# Nanobody design against a DUF4364 domain-containing protein

The target was a DUF4364 domain-containing protein from Clostridia.

Target sequence: MEFDAFDEGIELGGLRNRDEIRLLICYILRAVDAPISKQNLNDSMLQDGLANYFEINQAISELLKNGTIDMDIDENGEELLTATEKGKEIADILETSLPKTVREKAVNSAIKLMTLAKTMRENKIETVSAPGGGYYVTFSLMNGDEALMKLTIFVADSMQLEAVKKNFLNDPVKLYSSIITALTI

Starting nanobody, numbered sequentially along the chain: QVQLVESGGGSVQAGGSLRLSCAASGVTLSDYNMGWFRQAPGKQREFVAAIIAVDGDTYYADSVKGRFTITRDNAKNTMYLQMDSLKPEDTAVYYCNANRRGRNGYLTNYWGQGTQVTVSS

All structures and changes in binding were computed predictions, not measurements.

## 1. Y59W

The CDR2 mutation Y59W was predicted to bind better than the starting design and gave the new running best. Tyrosine had rested against target I90, whereas tryptophan also reached R22, L63 and L94. Its larger ring probably buried more of this mostly hydrophobic patch.

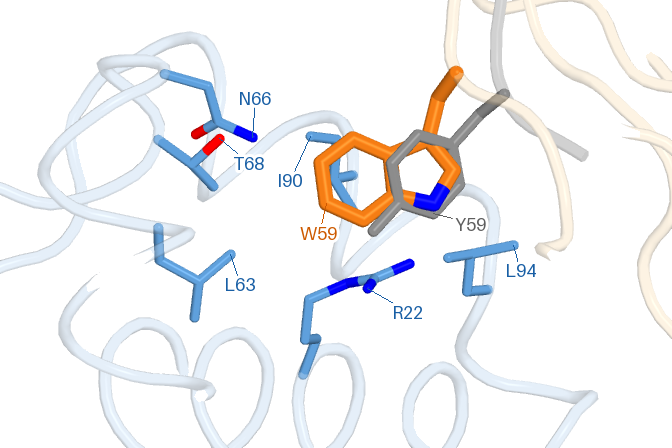
Y59W near target R22, L63, I90 and L94, with the old side chain gray, the new one orange and target residues blue. These views use one predicted model apiece and draw its polar contacts as dashes; the text follows the consensus of the predictions, so the two can differ.

## 2. D55Y, N99F and L107Y

With D55Y, N99F and L107Y, predicted affinity was far lower, and the mutations were dropped. Binder D55 had grazed target K86, N99 had touched I93 and hydrogen-bonded to the D92 backbone, and L107 had lain against D92. The variant could not be placed reliably. Phenylalanine cannot make that hydrogen bond, and three new rings may have crowded the interface.

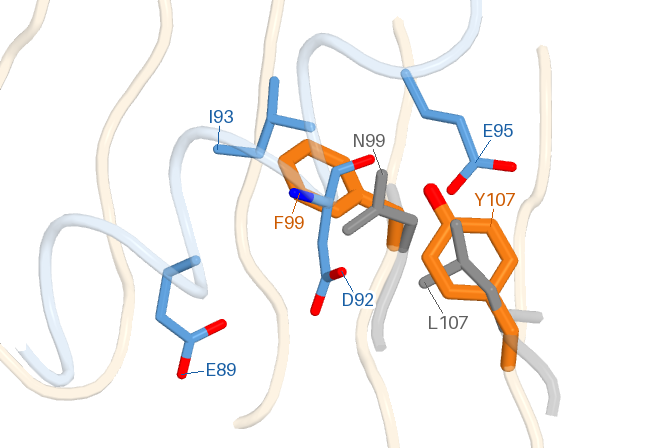
N99F and L107Y overlaid on the earlier pose, near target D92, I93 and E95.

## 3. V54H

V54H left predicted affinity about the same and was not kept. In CDR2, valine had contacted target E85, K86 and E89. Histidine retained both glutamates and added a backbone hydrogen bond to E89, but lost K86, while binder N33 lost contact with E89. These changes may have cancelled out.

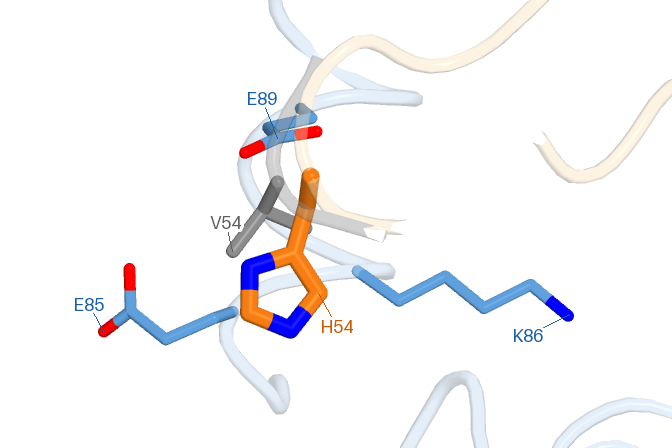
V54H beside target E85, K86 and E89.

## 4. I52L, D57N and R101Y

A variant carrying I52L, D57N and R101Y was predicted to bind far worse and was discarded. Binder I52 had contacted target E89 and I90, while salt bridges had joined binder D57 to K86 and binder R101 to D92 and E95. No dependable complex emerged, possibly because both charged partners were gone.

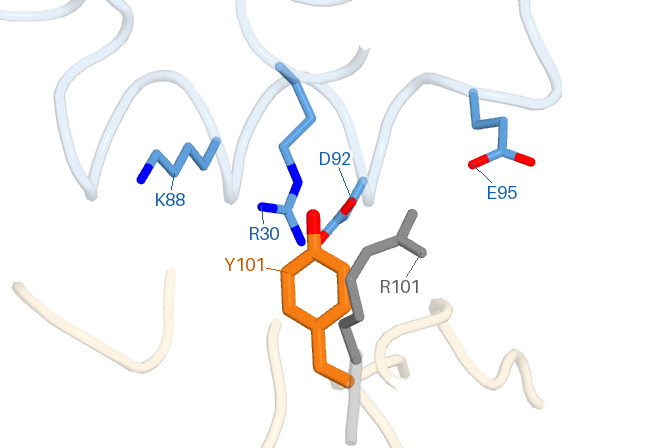
R101Y overlaid on the earlier pose, near target R30, D92 and E95.

## 5. N33Y, I52E and D57P

N33Y, I52E and D57P together gave far lower predicted affinity, so the running best stood. In CDR1, N33 had sat against target E89 and I93. The variant's placement was uncertain, but each mutation carried a plausible cost: bulk at binder position 33, a negative charge beside target E89, and loss of the salt bridge to target K86.

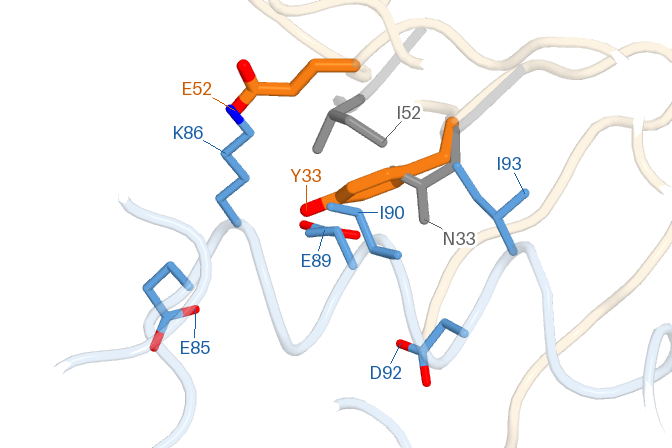
N33Y and I52E overlaid on the earlier pose, near target E89, I90 and I93.

## 6. A53R

Predicted affinity was higher with A53R, which joined Y59W in the running best. The CDR2 alanine had only brushed target E89, while arginine lay against it and formed salt bridges with both E85 and E89. Pairing with these acidic residues apparently outweighed the lost contacts of binder I52 with E89 and binder N99 with I93.

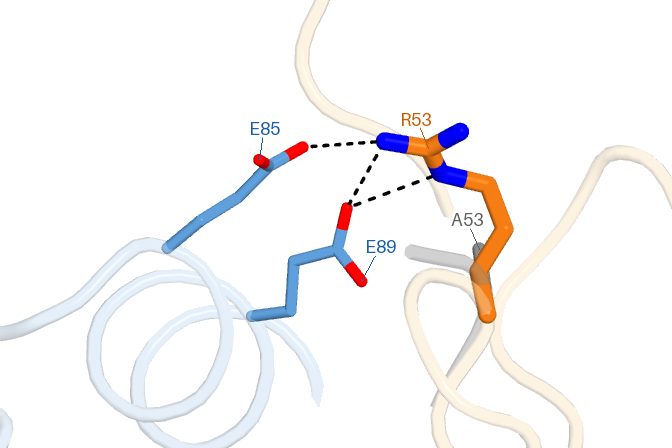
A53R beside target E85 and E89.

## 7. N33Y, R53H and N99R

The combination of N33Y, R53H and N99R was predicted to bind far worse and was set aside. No reliable binding mode was found. Histidine, shorter than arginine and mostly neutral, probably could not maintain the salt bridges to target E85 and E89. The other mutations added bulk where binder N33 had met target E89 and I93, and where N99 had bonded to the D92 backbone.

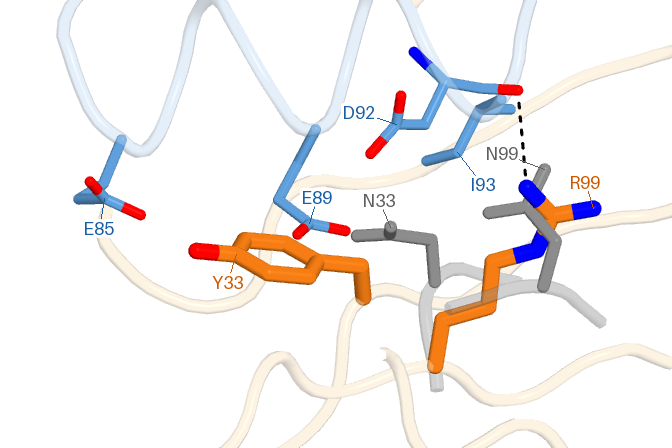
N33Y and N99R near target E89, D92 and I93.

## 8. N33T, A50I and T108I

With N33T, A50I and T108I, the nanobody was predicted to bind better, and all three were carried forward. Binder T33 hydrogen-bonded to target E89 and kept asparagine's contact with I93. In CDR2, I50 reached target L94 as well as I93, which alanine had already touched. Binder position 108 made no lasting contact before or after.

Elsewhere, binder I52 and D55 gained contact with target K86, while N99 lost its hydrogen bond to D92 and R101 its salt bridge to E95. The new hydrogen bond and fuller hydrophobic packing may explain the gain, although no mutation was tested alone.

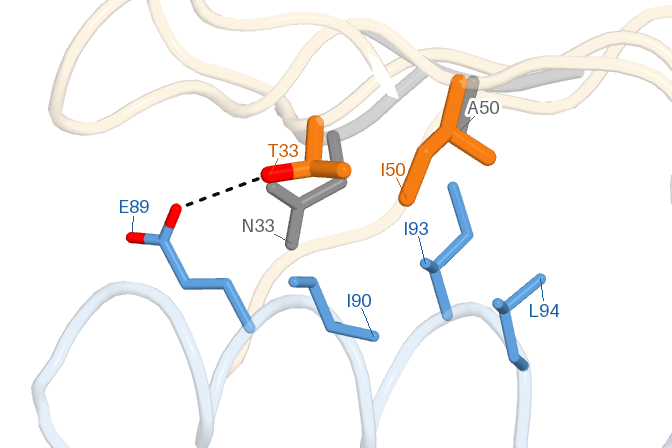
N33T and A50I beside target E89, I93 and L94.

## 9. I52K, W59D and R101K

I52K, W59D and R101K made predicted affinity far lower and were not retained. Binder W59 had covered target R22, L23, L63, I90 and L94, a largely nonpolar surface likely to suit aspartate poorly. Lysine at binder position 52 brought positive charge near target K86, and lysine at 101 had less reach than arginine toward D92. Without a trustworthy complex, these explanations remained tentative.

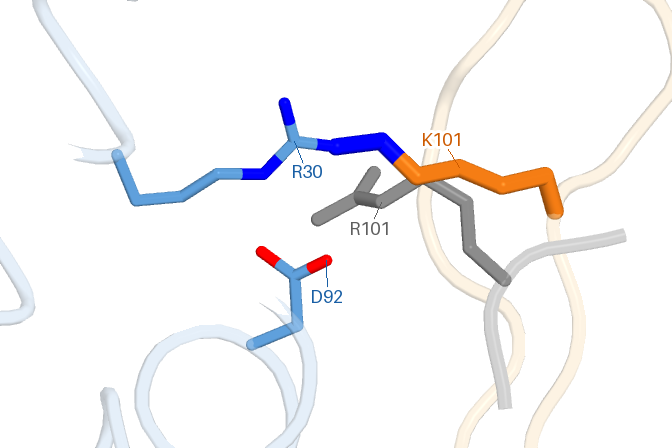
R101K beside target R30 and D92.

## 10. G35R, V54L and L107F

Adding G35R, V54L and L107F gave a design predicted to bind far worse, leaving the running best unchanged. Binder G35 had grazed target I93, V54 had contacted K86 and E89, and L107 had touched D92. The variant's position was unresolved. One possible cause was replacing a tiny CDR1 glycine with a long, charged residue beside hydrophobic target I93.

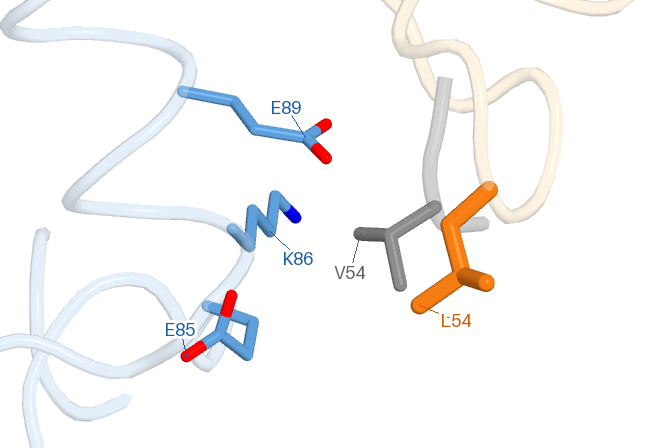
V54L overlaid on the earlier pose, near target E85, K86 and E89.

## 11. V54R

V54R was predicted to bind about as well as the running best and was not adopted. Arginine kept the backbone hydrogen bond to target E89 and added salt bridges to E85 and E89. However, valine's contact with target K86 disappeared, as did the salt bridge from binder D55 to K86. The new charge pairs seemed only to offset these losses.

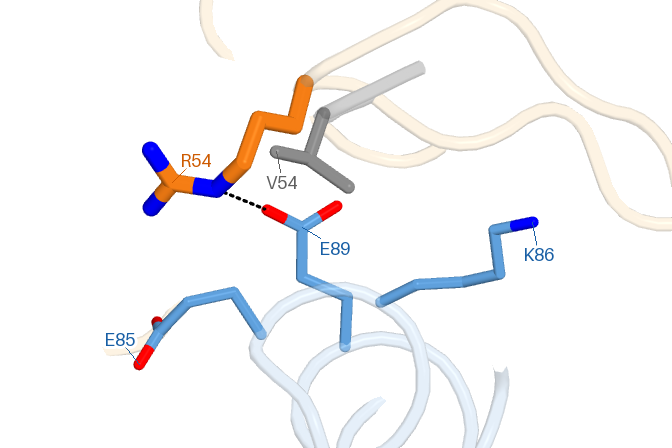
V54R beside target E85, K86 and E89.

## 12. T33Y

On its own, T33Y gave far lower predicted affinity and was rejected. Threonine had hydrogen-bonded to target E89 and touched I93, whereas the tyrosine variant had no credible placement. Since both asparagine and threonine had been accommodated, the ring was probably too large. This may also have contributed in trials 5 and 7.

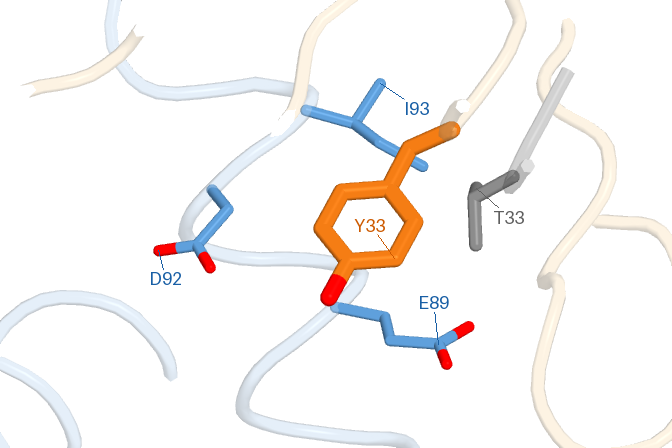
T33Y near target E89, D92 and I93.

## 13. V54Y, D55H and W59Y

The CDR2 mutations V54Y, D55H and W59Y gave higher predicted affinity and entered the running best. Binder Y54 only skimmed target E89, losing valine's backbone hydrogen bond, and H55 gave up aspartate's salt bridge to K86. The restored Y59 covered less of the target than tryptophan, but touched I90 and hydrogen-bonded to R22.

Binder L107 gained contact with target E95, while binder D57 lost its salt bridge to K86. With so much lost, the contacts did not readily explain the improvement.

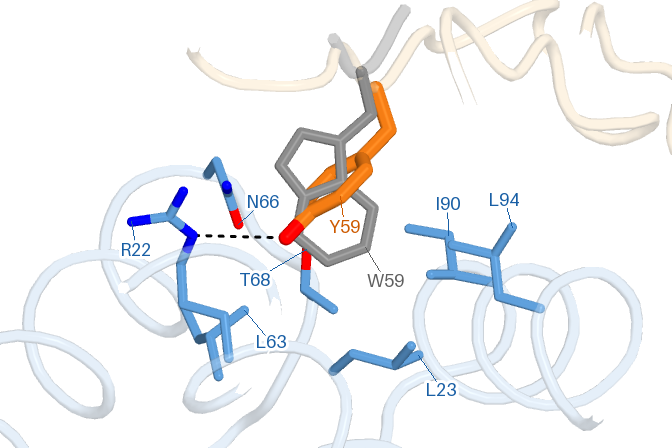
W59Y near target R22, L23, L63, I90 and L94.

## 14. I52R, R53L and R101Y

Predicted affinity was far lower after I52R, R53L and R101Y, and none was kept. The mutations removed the arginines that had formed salt bridges with target E89 and D92, and placed a new one where binder I52 had touched K86 and E89. Poorer charge matching was a plausible cause, though the complex could not be modelled with confidence.

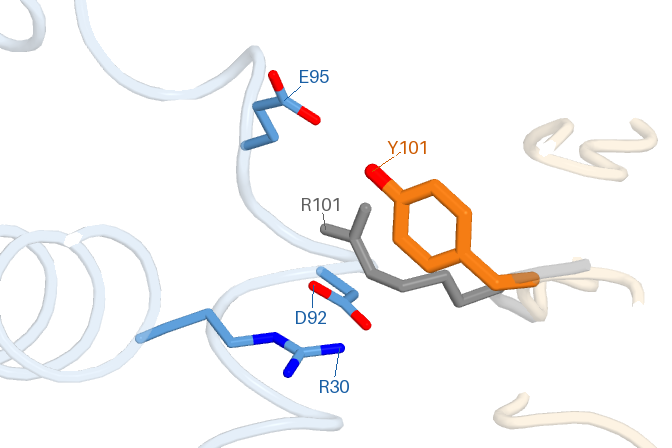
R101Y overlaid on the earlier pose, near target R30, D92 and E95.

## 15. N99L

The CDR3 mutation N99L was predicted to bind worse, so asparagine stayed. Leucine preserved the contact with target I93 and added D92, but binder L107 lost its contact with E95. A nonpolar side chain may have been a poorer neighbour for the charged target D92 than a small amide.

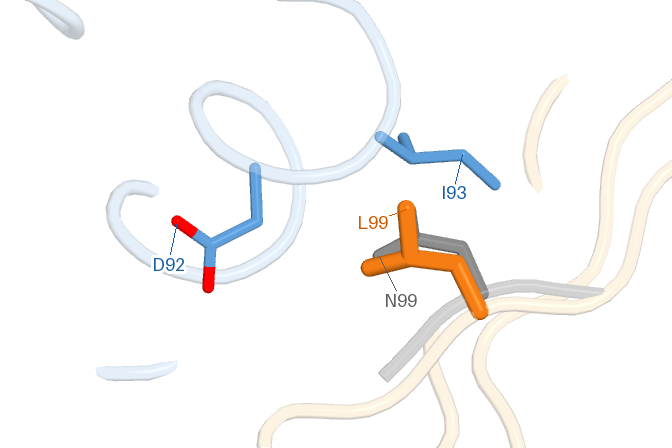
N99L beside target D92 and I93.

## 16. I50P, I52L and Y59F

Together, I50P, I52L and Y59F gave lower predicted affinity and were discarded. Binder P50 still met target I93 and L94, L52 added I90, and F59 contacted R22, L63, I90 and L94 but lacked tyrosine's hydrogen bond to R22. The broader packing did not account for the decline, which might instead have reflected the missing hydroxyl or backbone strain from proline.

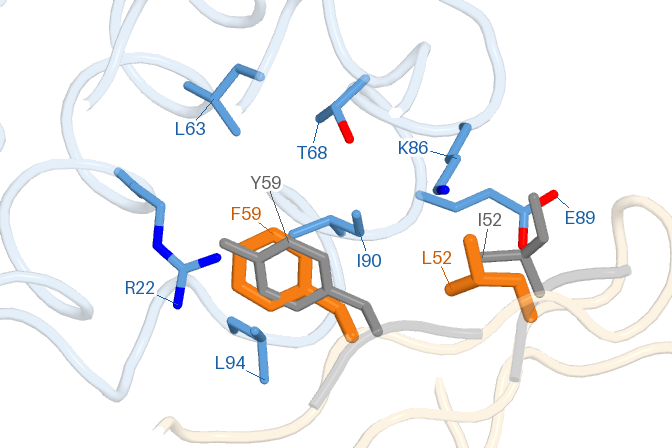
Y59F and I52L near target R22, K86, E89, I90 and L94.

## 17. R53Y

With R53Y, the nanobody was predicted to bind far worse, and arginine was retained. It had held target E89 through packing, a backbone hydrogen bond and a salt bridge, while the variant found no convincing placement. Alanine had been tolerated here earlier, so the rigid ring probably imposed a cost beyond the loss of charge.

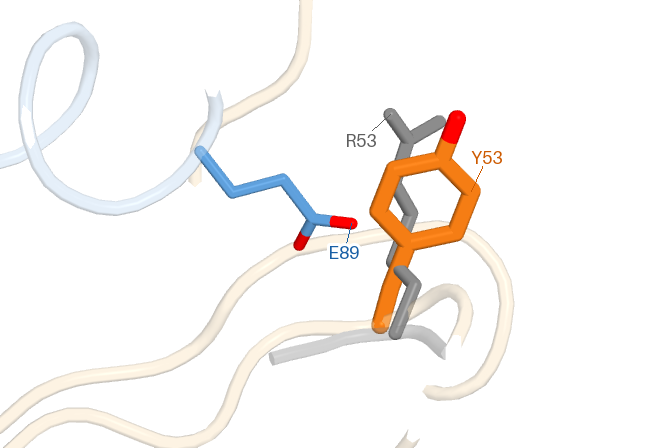
R53Y overlaid on the earlier pose, beside target E89.

## The overall best design

The best design came from trial 13. It carried N33T, A50I, A53R, V54Y, D55H and T108I, with position 59 back at tyrosine. It was predicted to bind far better than the starting nanobody, through a confidently modelled interface.

Final sequence: QVQLVESGGGSVQAGGSLRLSCAASGVTLSDYTMGWFRQAPGKQREFVAIIIRYHGDTYYADSVKGRFTITRDNAKNTMYLQMDSLKPEDTAVYYCNANRRGRNGYLINYWGQGTQVTVSS

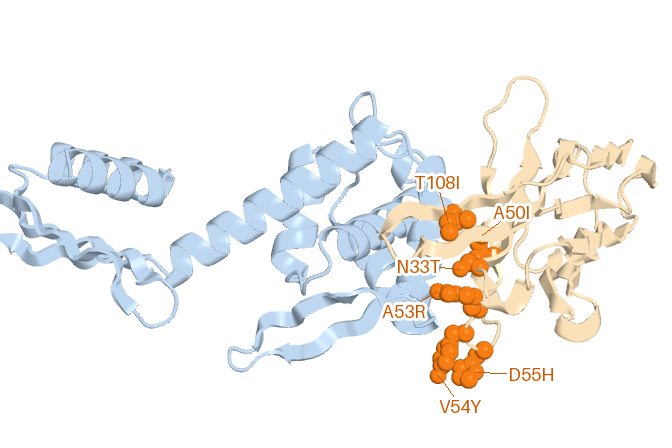
The final complex, with the target pale blue, the binder pale orange and side chains that differ from the start as orange spheres.

## What the predictions favored

The predictions favored hydrophobic cover for target I93 and L94, supplied by binder I50 and the framework residues F37 and F47. Beside target I90, they favored an aromatic residue at binder position 59. Tryptophan was preferred as a single mutation, although the best design used tyrosine hydrogen-bonded to target R22.

Around this core, the favored design matched the target's charges, pairing binder R53 with E89, R101 with D92, and framework D62 with R18 and R22. Of these, only position 53 was tested alone. Small polar residues suited binder positions 33 and 99. Binder I52 and L107 added packing, while position 54 tolerated varied side chains.

The clearest changes to avoid were tyrosine at binder position 33 or 53 and, less severely, leucine at 99. Every combination that replaced binder I52, R101 or L107 also lowered predicted affinity, though those effects were never isolated.